Mutating a minibinder against translation initiation factor IF-3

The target is translation initiation factor IF-3 from unclassified Elusimicrobiota, possibly just one domain of it.

Target sequence: MIFLWEVVYISKNFVRINDKIRAASVRLISEDGLQLGIKTIHEALSLARAAGLDLIEVAPAANPPVCKIIDYKKYRYIQQKKSKTSVKTGVMKEIKFRPKIGEHDLEVKKKHILEFLEKKHRVKILVQFFGREREHMDLGAGILNRLLEDVKEYGTPDSPPRRMGNSITVILTSKK

Starting binder sequence: SAFLERMLELYLAEFRRTGDENVLGEYLDVVDAYAPDDAELRKRMNNKGIDRLVDARPERAAQ

The two are predicted to dock like this:
């Protein structure tokens, strides 16, 4: 239950920082905006710590992920201030799945997808794999295909599902 | 720079259409290639690109 809400509610505001970043290498951006190049996660953490700041994964789905050196408290404040002005309609909603999602959790997420499509949002569906789950890409694709079939009356994919590193993504647009 | 502003809008339009965060890396490459001698422009445009992409990221349902 908590994981479902964290994925739905927090993905825009949940950012991996410091030791929680899982990528082996990253595109590193300095606090003032300079590109420091592709760094190992170890090098990036070392540079952030040397500056007395945090390492924040600002674009986790990029390859390599884009990370920025910045004070986490400052970053969080800026993001919270921006989210107060977010428009609910006409935006893209993101829903993440694990390949081994249970039936109850799948039905809850499917219900949210349908609600978003009824509200004319675009829906990005992301099946995320971690570690050994990469060996189960067939399982993730199967859940995605089942989900697309179940919601076909309400939305249609903009393009075929795309594999992007350790995830499979598709974007749905409302039929109505 | 008018060029970099235009490129940012094109890459953001692609991101809004596809959800593909790789457009940020491509944009950042363009900034470095366009302005190798202007660090202040690169800083400004890199930060703007990151901020704009983060702002354009899909919003999860409030539940």
């Amino acid at each position: 239950m908590i994981f479902l809400w964290e994925v739905v509610y927090i993905s825009k505001n949940f950012v991996r920082i410091n030791d929680k970043i899982r990528a082996a290498s990253v595109r590193l951006i300095s606090e003032d905006g300079l590109q420091l190049g592709i760094k190992t996660i170890h090098e990036a953490l070392s540079l952030a710590r040397a500056a007395g700041l945090d390492l924040i994964e600002v674009a986790p789905a990029a390859n390599p992920p884009v990370c920025k050196i910045i004070d986490y408290k400052k970053y969080r404040y800026i993001q919270q201030k921006k989210s107060k002005t977010s428009v609910k309609t006409g935006v893209m909603k993101e829903i993440k799945f694990r390949p081994k999602i249970g039936e109850h959790d799948l039905e809850v997420k499917k219900k949210h997808i349908l609600e978003f499509l009824e509200k004319k949002h675009r829906v990005k569906i992301l099946v995320q794999f971690f570690g050994r789950e990469r060996e189960h890409m067939d399982l993730g694709a199967g859940i995605l295909n089942r989900l697309l079939e179940d919601v076909k009356e309400y939305g249609t994919p903009d393009s075929p599902p795309r594999r992007m590193g350790n995830s499979i993504t598709v974007i749905l647009t409302s039929k109505k | 720079s008018a060029f970099l502003e235009r490129m940012l809008e094109l890459y953001l339009a692609e991101f809004r259409r596809t959800g593909d965060e790789n457009v940020l890396g491509e944009y950042l490459d363009v900034v470095d290639a366009y302005a190798p001698d202007d660090a202040e422009l690169r800083k400004r445009m890199n930060n703007k690109g990151i901020d704009r992409l983060v702002d354009a990221r899909p919003e999860r349902a409030a539940q």

None of these binders has been made or tested, so all structures and binding outcomes are computed predictions.

1. Q: How does the starting binder fare with Leu28Phe in its second helix and Asn47Leu in its third? A: It ranks far lower, with no reliable pose, and both mutations are dropped. Originally, Leu28 rests against target Gln35 and hydrogen-bonds to it through the backbone, while Asn47 hydrogen-bonds to target Lys68 and the backbone of target Asp32. Leucine cannot make those side-chain bonds, and phenylalanine may crowd its site, but the two effects cannot be separated.

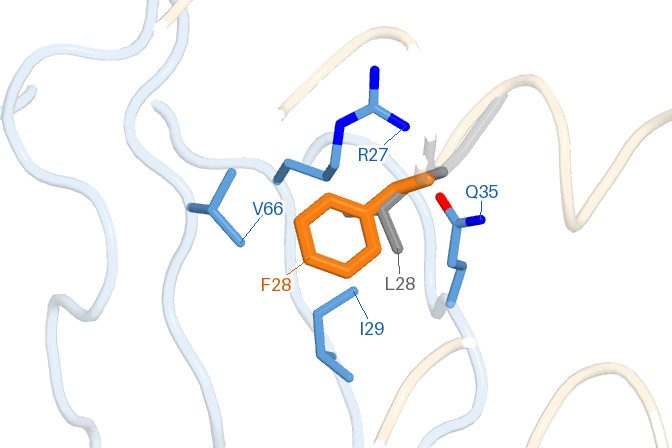
Leu28Phe near target Arg27, Ile29, Gln35 and Val66, with the old side chain gray, the new one orange and target residues blue. Dashes in these pictures mark polar contacts in a single prediction; the description keeps to bonds found in a majority of the models.

2. Q: What happens when Asn47Leu is paired with Pro58Arg, also in the binder's third helix? A: Computed binding goes down sharply, and the model cannot place the binder with confidence. Pro58 has no consistent target contact to lose, so suspicion falls on removing the Asn47 amide and its hydrogen bonds. The starting design stays the best so far.

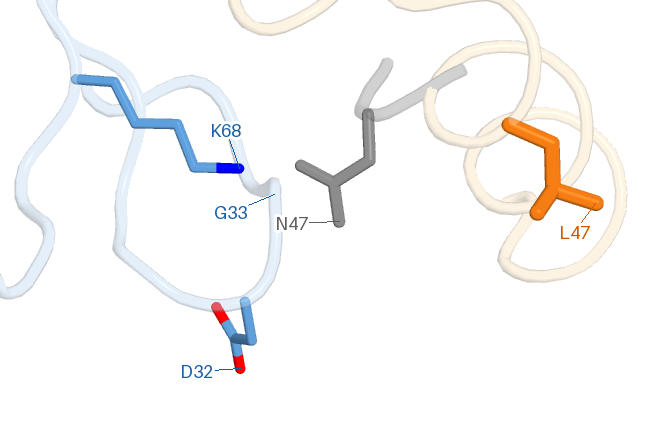
Asn47Leu near target Asp32, Gly33 and Lys68.

3. Q: What do Asn22Val and Leu24Val do in the binder's second helix? A: The pair is predicted to be very harmful, leaving the pose uncertain. Asn22 normally lies against target Ala62 and hydrogen-bonds to the backbone of target Asn63, while Leu24 touches target Val66. Valine has no polar group for the first job and may be too short for the second. It also favors helices less than leucine does.

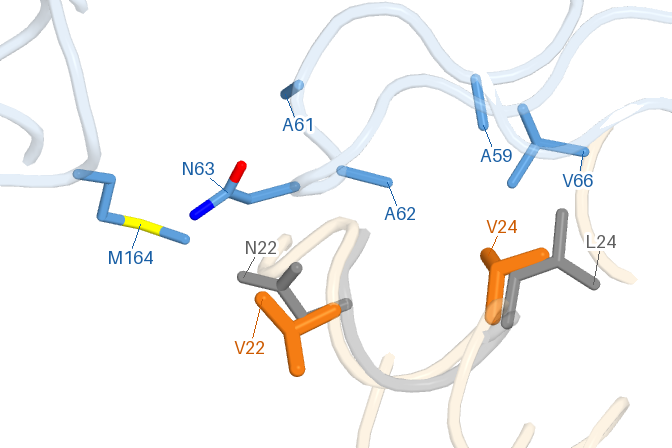
Asn22Val and Leu24Val near target Ala62, Asn63 and Val66.

4. Q: How does the binder respond to Asn46Gln in its third helix and Gln63Met at its C-terminus? A: This design ranks far below the start and has no dependable pose. Binder Gln63 only grazes target Val8, whereas Asn46 hydrogen-bonds to the backbone of target Gly33. Glutamine keeps the amide but adds a carbon, which may carry it past its partner.

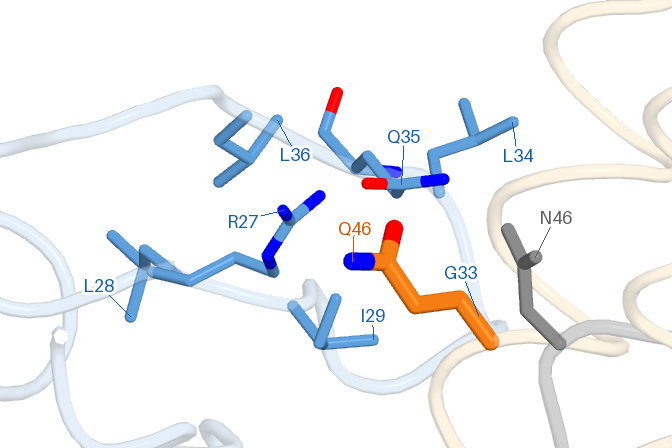
Asn46Gln near target Gly33, Leu34 and Gln35.

5. Q: What follows from Lys43Gln and Asn47Thr, a turn apart in the binder's third helix? A: Predicted binding drops steeply, so neither is kept. Lys43 forms a salt bridge with target Asp32 and lies along target Gly33 and Leu34. Gln43 hydrogen-bonds to that aspartate instead and still touches Leu34. The shorter Thr47 merely brushes target Asp32, Gly33 and Lys68, without asparagine's hydrogen bonds. The binder also shifts, and its Gly25 loses a backbone hydrogen bond to target Arg27. The damage may come largely from position 47, though this pair cannot prove it.

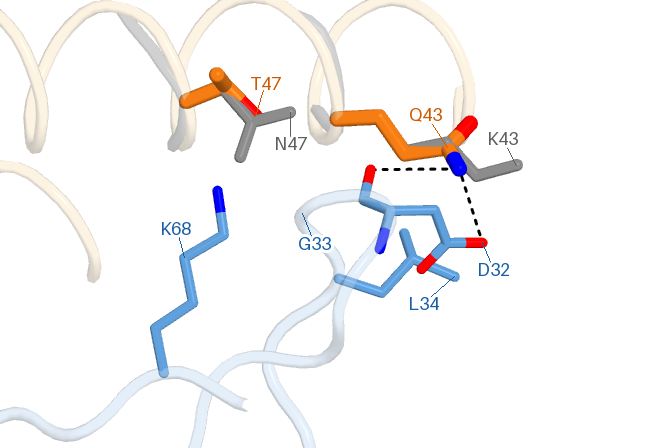
Lys43Gln and Asn47Thr near target Asp32, Gly33, Leu34 and Lys68.

6. Q: Where does a design with Glu21Gln and Leu28Phe, both in the second helix, rank? A: It falls far below the start, and no clear pose emerges. Binder Glu21 lies against target Ala59, Ala61 and Ala62 and hydrogen-bonds to the Ala61 backbone. Glutamine is similar in size but uncharged, which could weaken that bond. The bulkier ring at binder position 28 could equally be responsible.

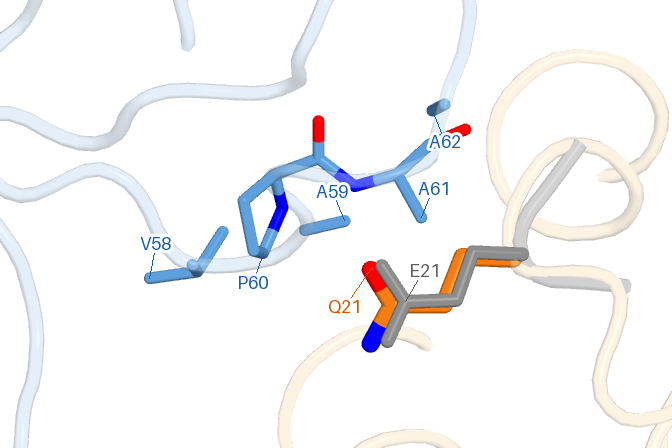
Glu21Gln near target Ala59, Pro60, Ala61 and Ala62.

7. Q: What is the effect of Tyr27Phe in the binder's second helix with Pro58Arg in its third? A: Computed binding goes up, and this becomes the best design so far, carrying both mutations forward. Neither ring at binder position 27 makes a consistent target contact. Arg58 hydrogen-bonds to Gln79 on a target helix, a contact that proline lacks, and the pose shifts. The new bond or a more regular helix without proline may explain the gain, although Tyr27Phe could contribute indirectly. The result also points to Asn47Leu as the likelier problem in design 2.

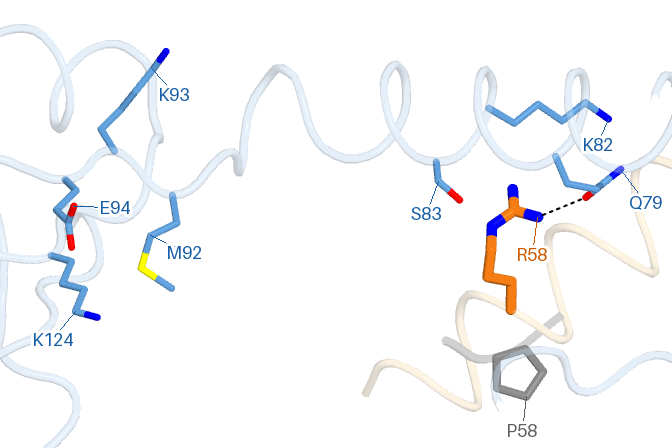
Pro58Arg near target Gln79, Lys82 and Ser83.

8. Q: How do Leu28Phe and Asn47Leu fare in the binder that now carries Phe27 and Arg58? A: They are again predicted to be very harmful, with no trustworthy pose. In the best design so far, Leu28 fits against target Arg27 as well as Gln35, and Asn47 still bonds to target Asp32 and Lys68. The shifted pose apparently leaves these local requirements in place.

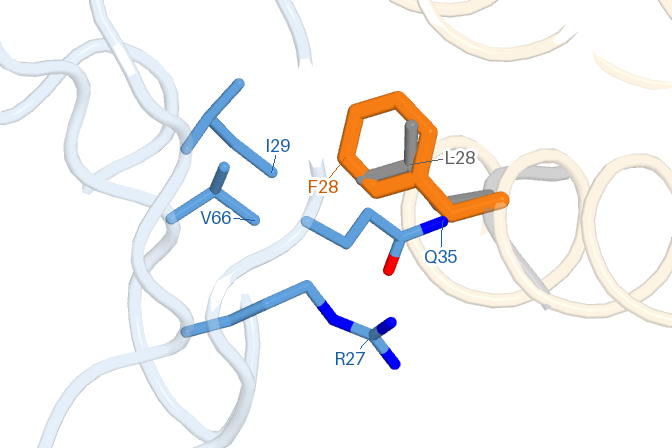
Leu28Phe near target Arg27, Ile29, Gln35 and Val66.

9. Q: What comes of Glu21Asp in the binder's second helix and Asp55Tyr in its third? A: The design ranks much lower, and its placement is unresolved. Aspartate preserves the charge of Glu21 but may not reach the backbone of target Ala61. Meanwhile, tyrosine removes the charge that Asp55 uses in a salt bridge with target Lys82. Either loss could matter.

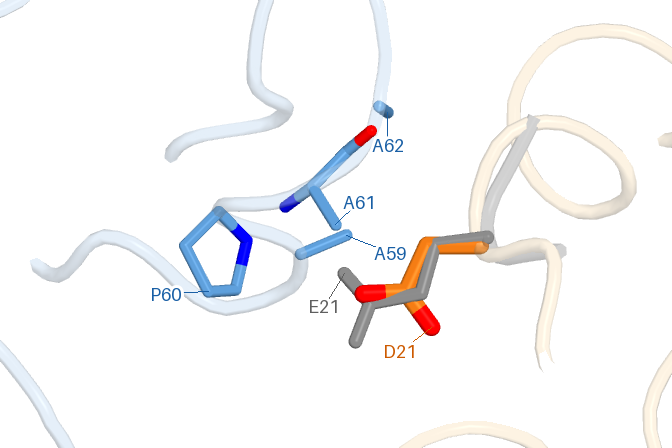
Glu21Asp near target Ala59, Ala61 and Ala62.

10. Q: How does computed binding change with Glu21Ile in the second helix and Lys43Glu in the third? A: It goes down a long way, and the model settles on no firm pose. Isoleucine cannot replace the side-chain hydrogen bond from binder Glu21 to target Ala61. Glutamate at binder position 43 puts a negative charge where lysine pairs with target Asp32, so repulsion is plausible.

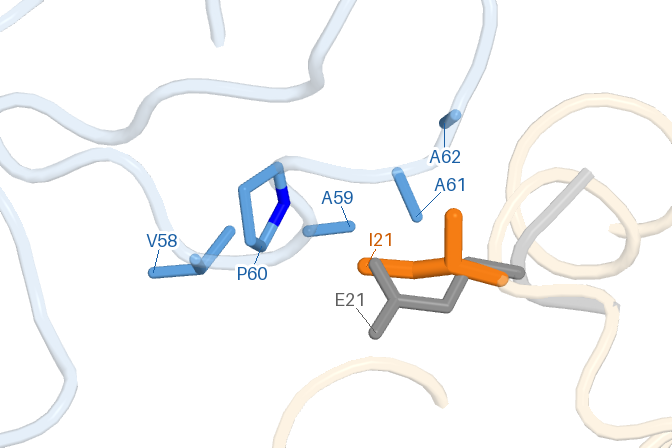
Glu21Ile near target Ala59, Ala61 and Ala62.

11. Q: What happens with Leu28Ile in the binder's second helix and Asn46Tyr in its third? A: A large loss of binding is predicted, with the pose left in doubt. Isoleucine branches closer to the backbone than leucine, which may spoil the fit against target Arg27 and Gln35. Tyrosine, like glutamine earlier, may be too long to reproduce the bond from Asn46 to the target Gly33 backbone.

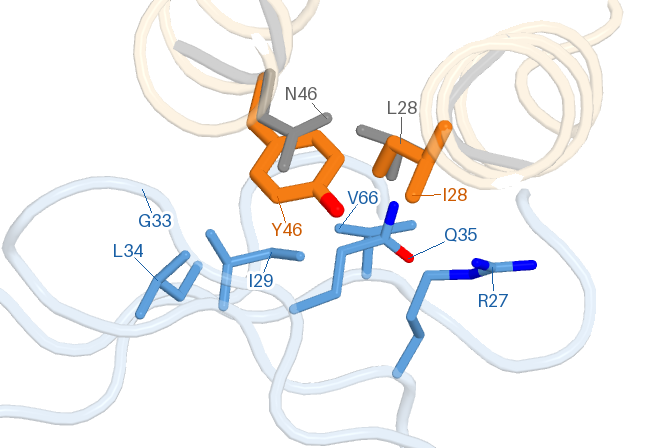
Leu28Ile and Asn46Tyr near target Arg27, Gly33, Leu34 and Gln35.

12. Q: How do Asn22Met and Asp29Trp, both in the binder's second helix, affect the ranking? A: The design lands far behind the best so far, without a convincing pose. Methionine, like valine, lacks the amide with which Asn22 bonds to the target Asn63 backbone. Tryptophan puts a large neutral ring in place of Asp29, giving up a salt bridge to Arg27 on a target strand.

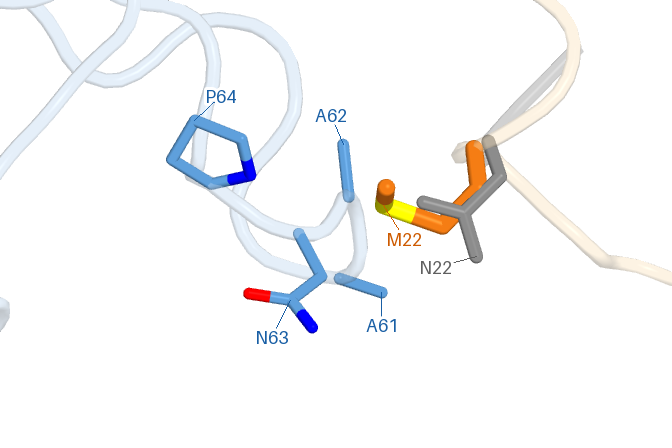
Asn22Met near target Ala62, Asn63 and Pro64.

13. Q: What do Leu24Asp and Asp29Asn do to the same binder helix? A: Together they are predicted to be strongly harmful, and no binding position stands out. Aspartate brings a charge to where Leu24 meets the hydrophobic target Val66, and like valine it is shorter than leucine. Asn29 keeps roughly the original shape but cannot form a salt bridge with target Arg27.

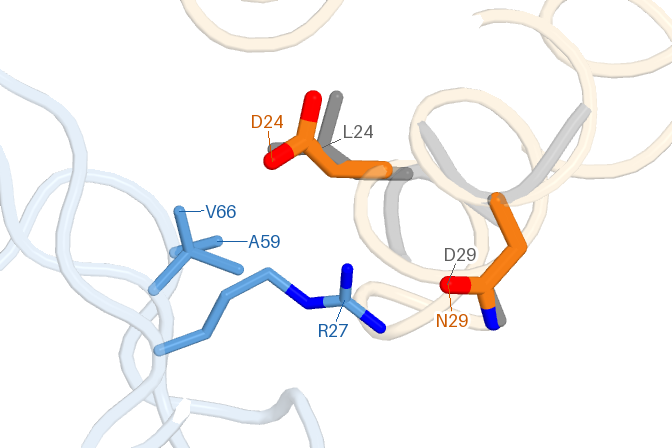
Leu24Asp and Asp29Asn near target Arg27, Ala59 and Val66.

14. Q: How does the binder fare with Glu21Lys in its second helix and Ile50Met in its third? A: Computed binding falls sharply, and the pose is unreliable. Lysine cannot accept a hydrogen bond as Glu21 presumably does from the target Ala61 backbone. Ile50 nestles against target Ile29 and Val58, both on strands, and the more flexible methionine may fill that hydrophobic patch less well.

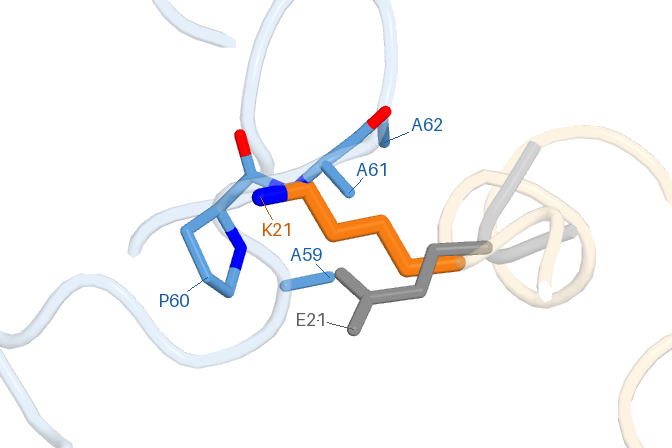
Glu21Lys near target Ala59, Ala61 and Ala62.

15. Q: What results from Leu28Phe with Asp32Ala, a turn further along the binder's second helix? A: This design ranks far lower and yields no secure pose. Binder Leu28 and Asp32 both engage target Gln35, and alanine removes the aspartate's hydrogen bond. Every design containing Phe28 has fared badly, which suggests a poor fit, though it always comes with another interface mutation.

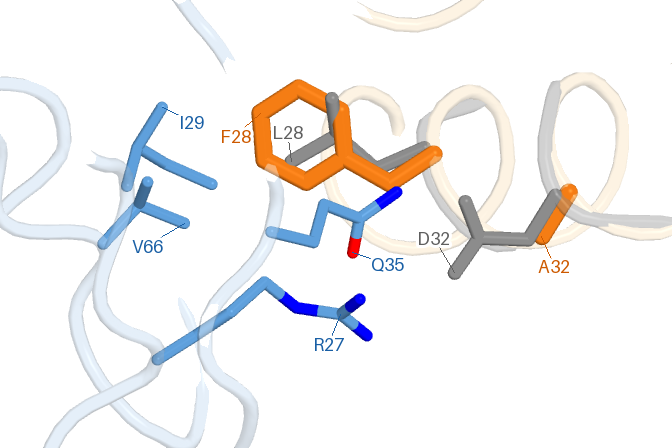
Leu28Phe and Asp32Ala near target Arg27, Ile29 and Gln35.

16. Q: What is predicted for Glu21Asn and Asp32Lys in the binder's second helix? A: Computed binding goes far down, with no well-defined pose. Asn21 is shorter than glutamate and neutral, so it may miss the target Ala61 backbone. Lys32 changes both the length and the charge of the side chain that bonds to target Gln35. The results at binder position 21 are consistent with a need for both glutamate's reach and its carboxylate, though no mutation there is tried alone.

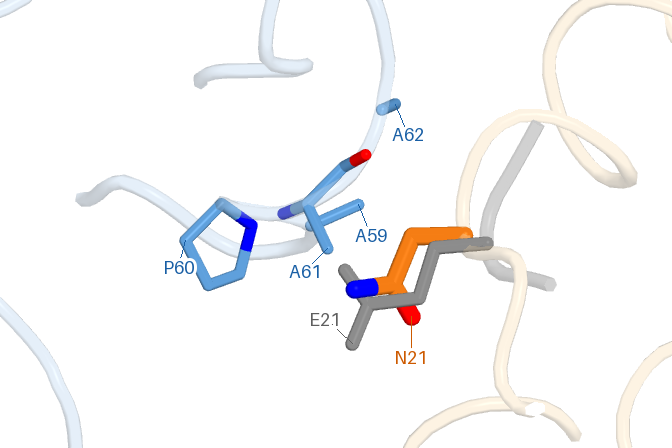
Glu21Asn near target Ala59, Ala61 and Ala62.

17. Q: Where do Asp32Ser in the second helix and Asp51Trp in the third leave the binder? A: It ranks well below the best design so far, a large drop, and cannot be placed reliably. Serine may be too short to keep the bond from binder Asp32 to target Gln35. Asp51 makes only slight contact with target Lys82, but tryptophan adds bulk and removes a negative charge near that lysine.

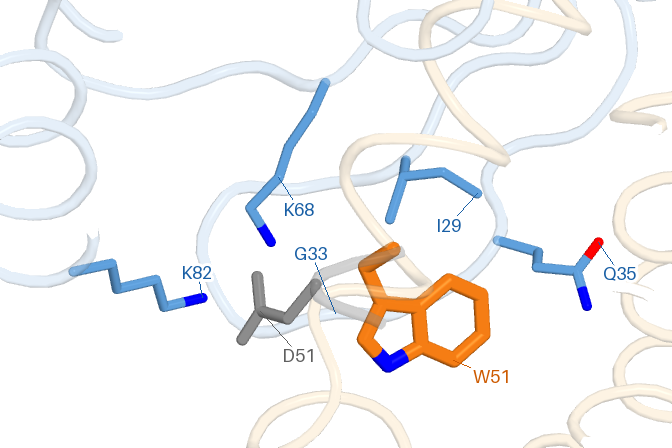
Asp51Trp near target Ile29, Lys68 and Lys82.

18. Q: What is the effect of Lys43Leu and Asp51Glu, both in the binder's third helix? A: The pair is predicted to be helpful, and both mutations are kept. Leu43 gives up the salt bridge to target Asp32 but lies against target Asp32, Gly33 and Leu34. Glu51, longer than aspartate, turns a glancing contact with target Lys82 into a salt bridge. Binder Asn46 gains a hydrogen bond and packing with target Gln35, and binder Ile50 now touches target Lys68, while binder Arg57 loses its bond to the target Val58 backbone. Position 43 evidently can do without a positive charge, perhaps because nonpolar packing suits this loop, but neither mutation can take sole credit.

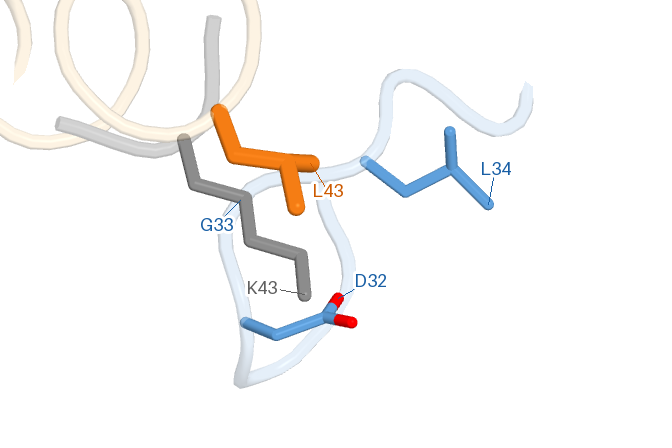
Lys43Leu near target Asp32, Gly33 and Leu34.

The best design overall is design 18, which carries Tyr27Phe, Lys43Leu, Asp51Glu and Pro58Arg. It ranks far above the start, and its interface is predicted with confidence.

Final binder sequence: SAFLERMLELYLAEFRRTGDENVLGEFLDVVDAYAPDDAELRLRMNNKGIERLVDARRERAAQ

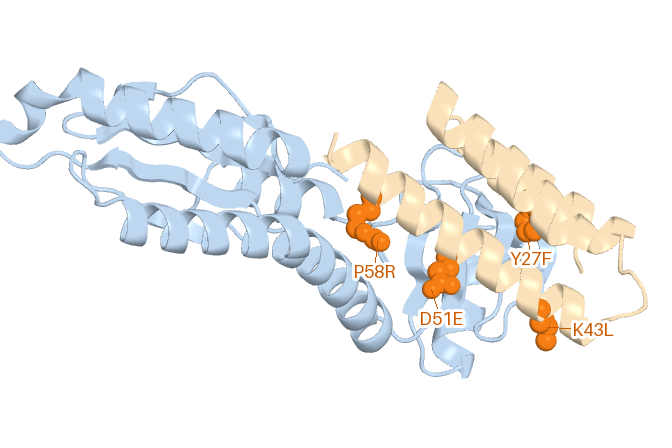
The whole final complex, with the target pale blue, the binder pale orange and the side chains that differ from the start as orange spheres.

The predictions favor a binder that combines well-placed polar groups with compact hydrophobic side chains. In its second helix, that means Glu21 and Asn22 for the backbone of target Ala61 and Asn63, Asp29 for target Arg27, and Asp32 for target Gln35. Leucines at binder positions 24 and 28 cover target Val66 and Gln35.

In the third helix, the favored design has short amides at Asn46 and Asn47, which bond to the backbone of target Gly33 and Asp32 and also reach target Gln35 and Lys68. Binder Leu43 lies along that same loop, Ile50 covers target Ile29 and Val58, Val54 also touches target Val58, and Arg57 rests on target Pro60. The acidic binder residues Glu51 and Asp55 pair with target Lys82. Binder Arg58 bonds to target Gln79, though it also brings a like charge close to that lysine.

The predictions disfavor removing or resizing the polar side chains at binder positions 21, 22, 29, 32, 46 and 47, replacing the leucines at 24 and 28, placing a negative charge at 43, or putting aromatic rings at 51 and 55. Because every mutation comes in a pair, these preferences are inferences. Both predicted gains leave that central set of contacts in place and add a polar contact with the target helix bearing Gln79 and Lys82.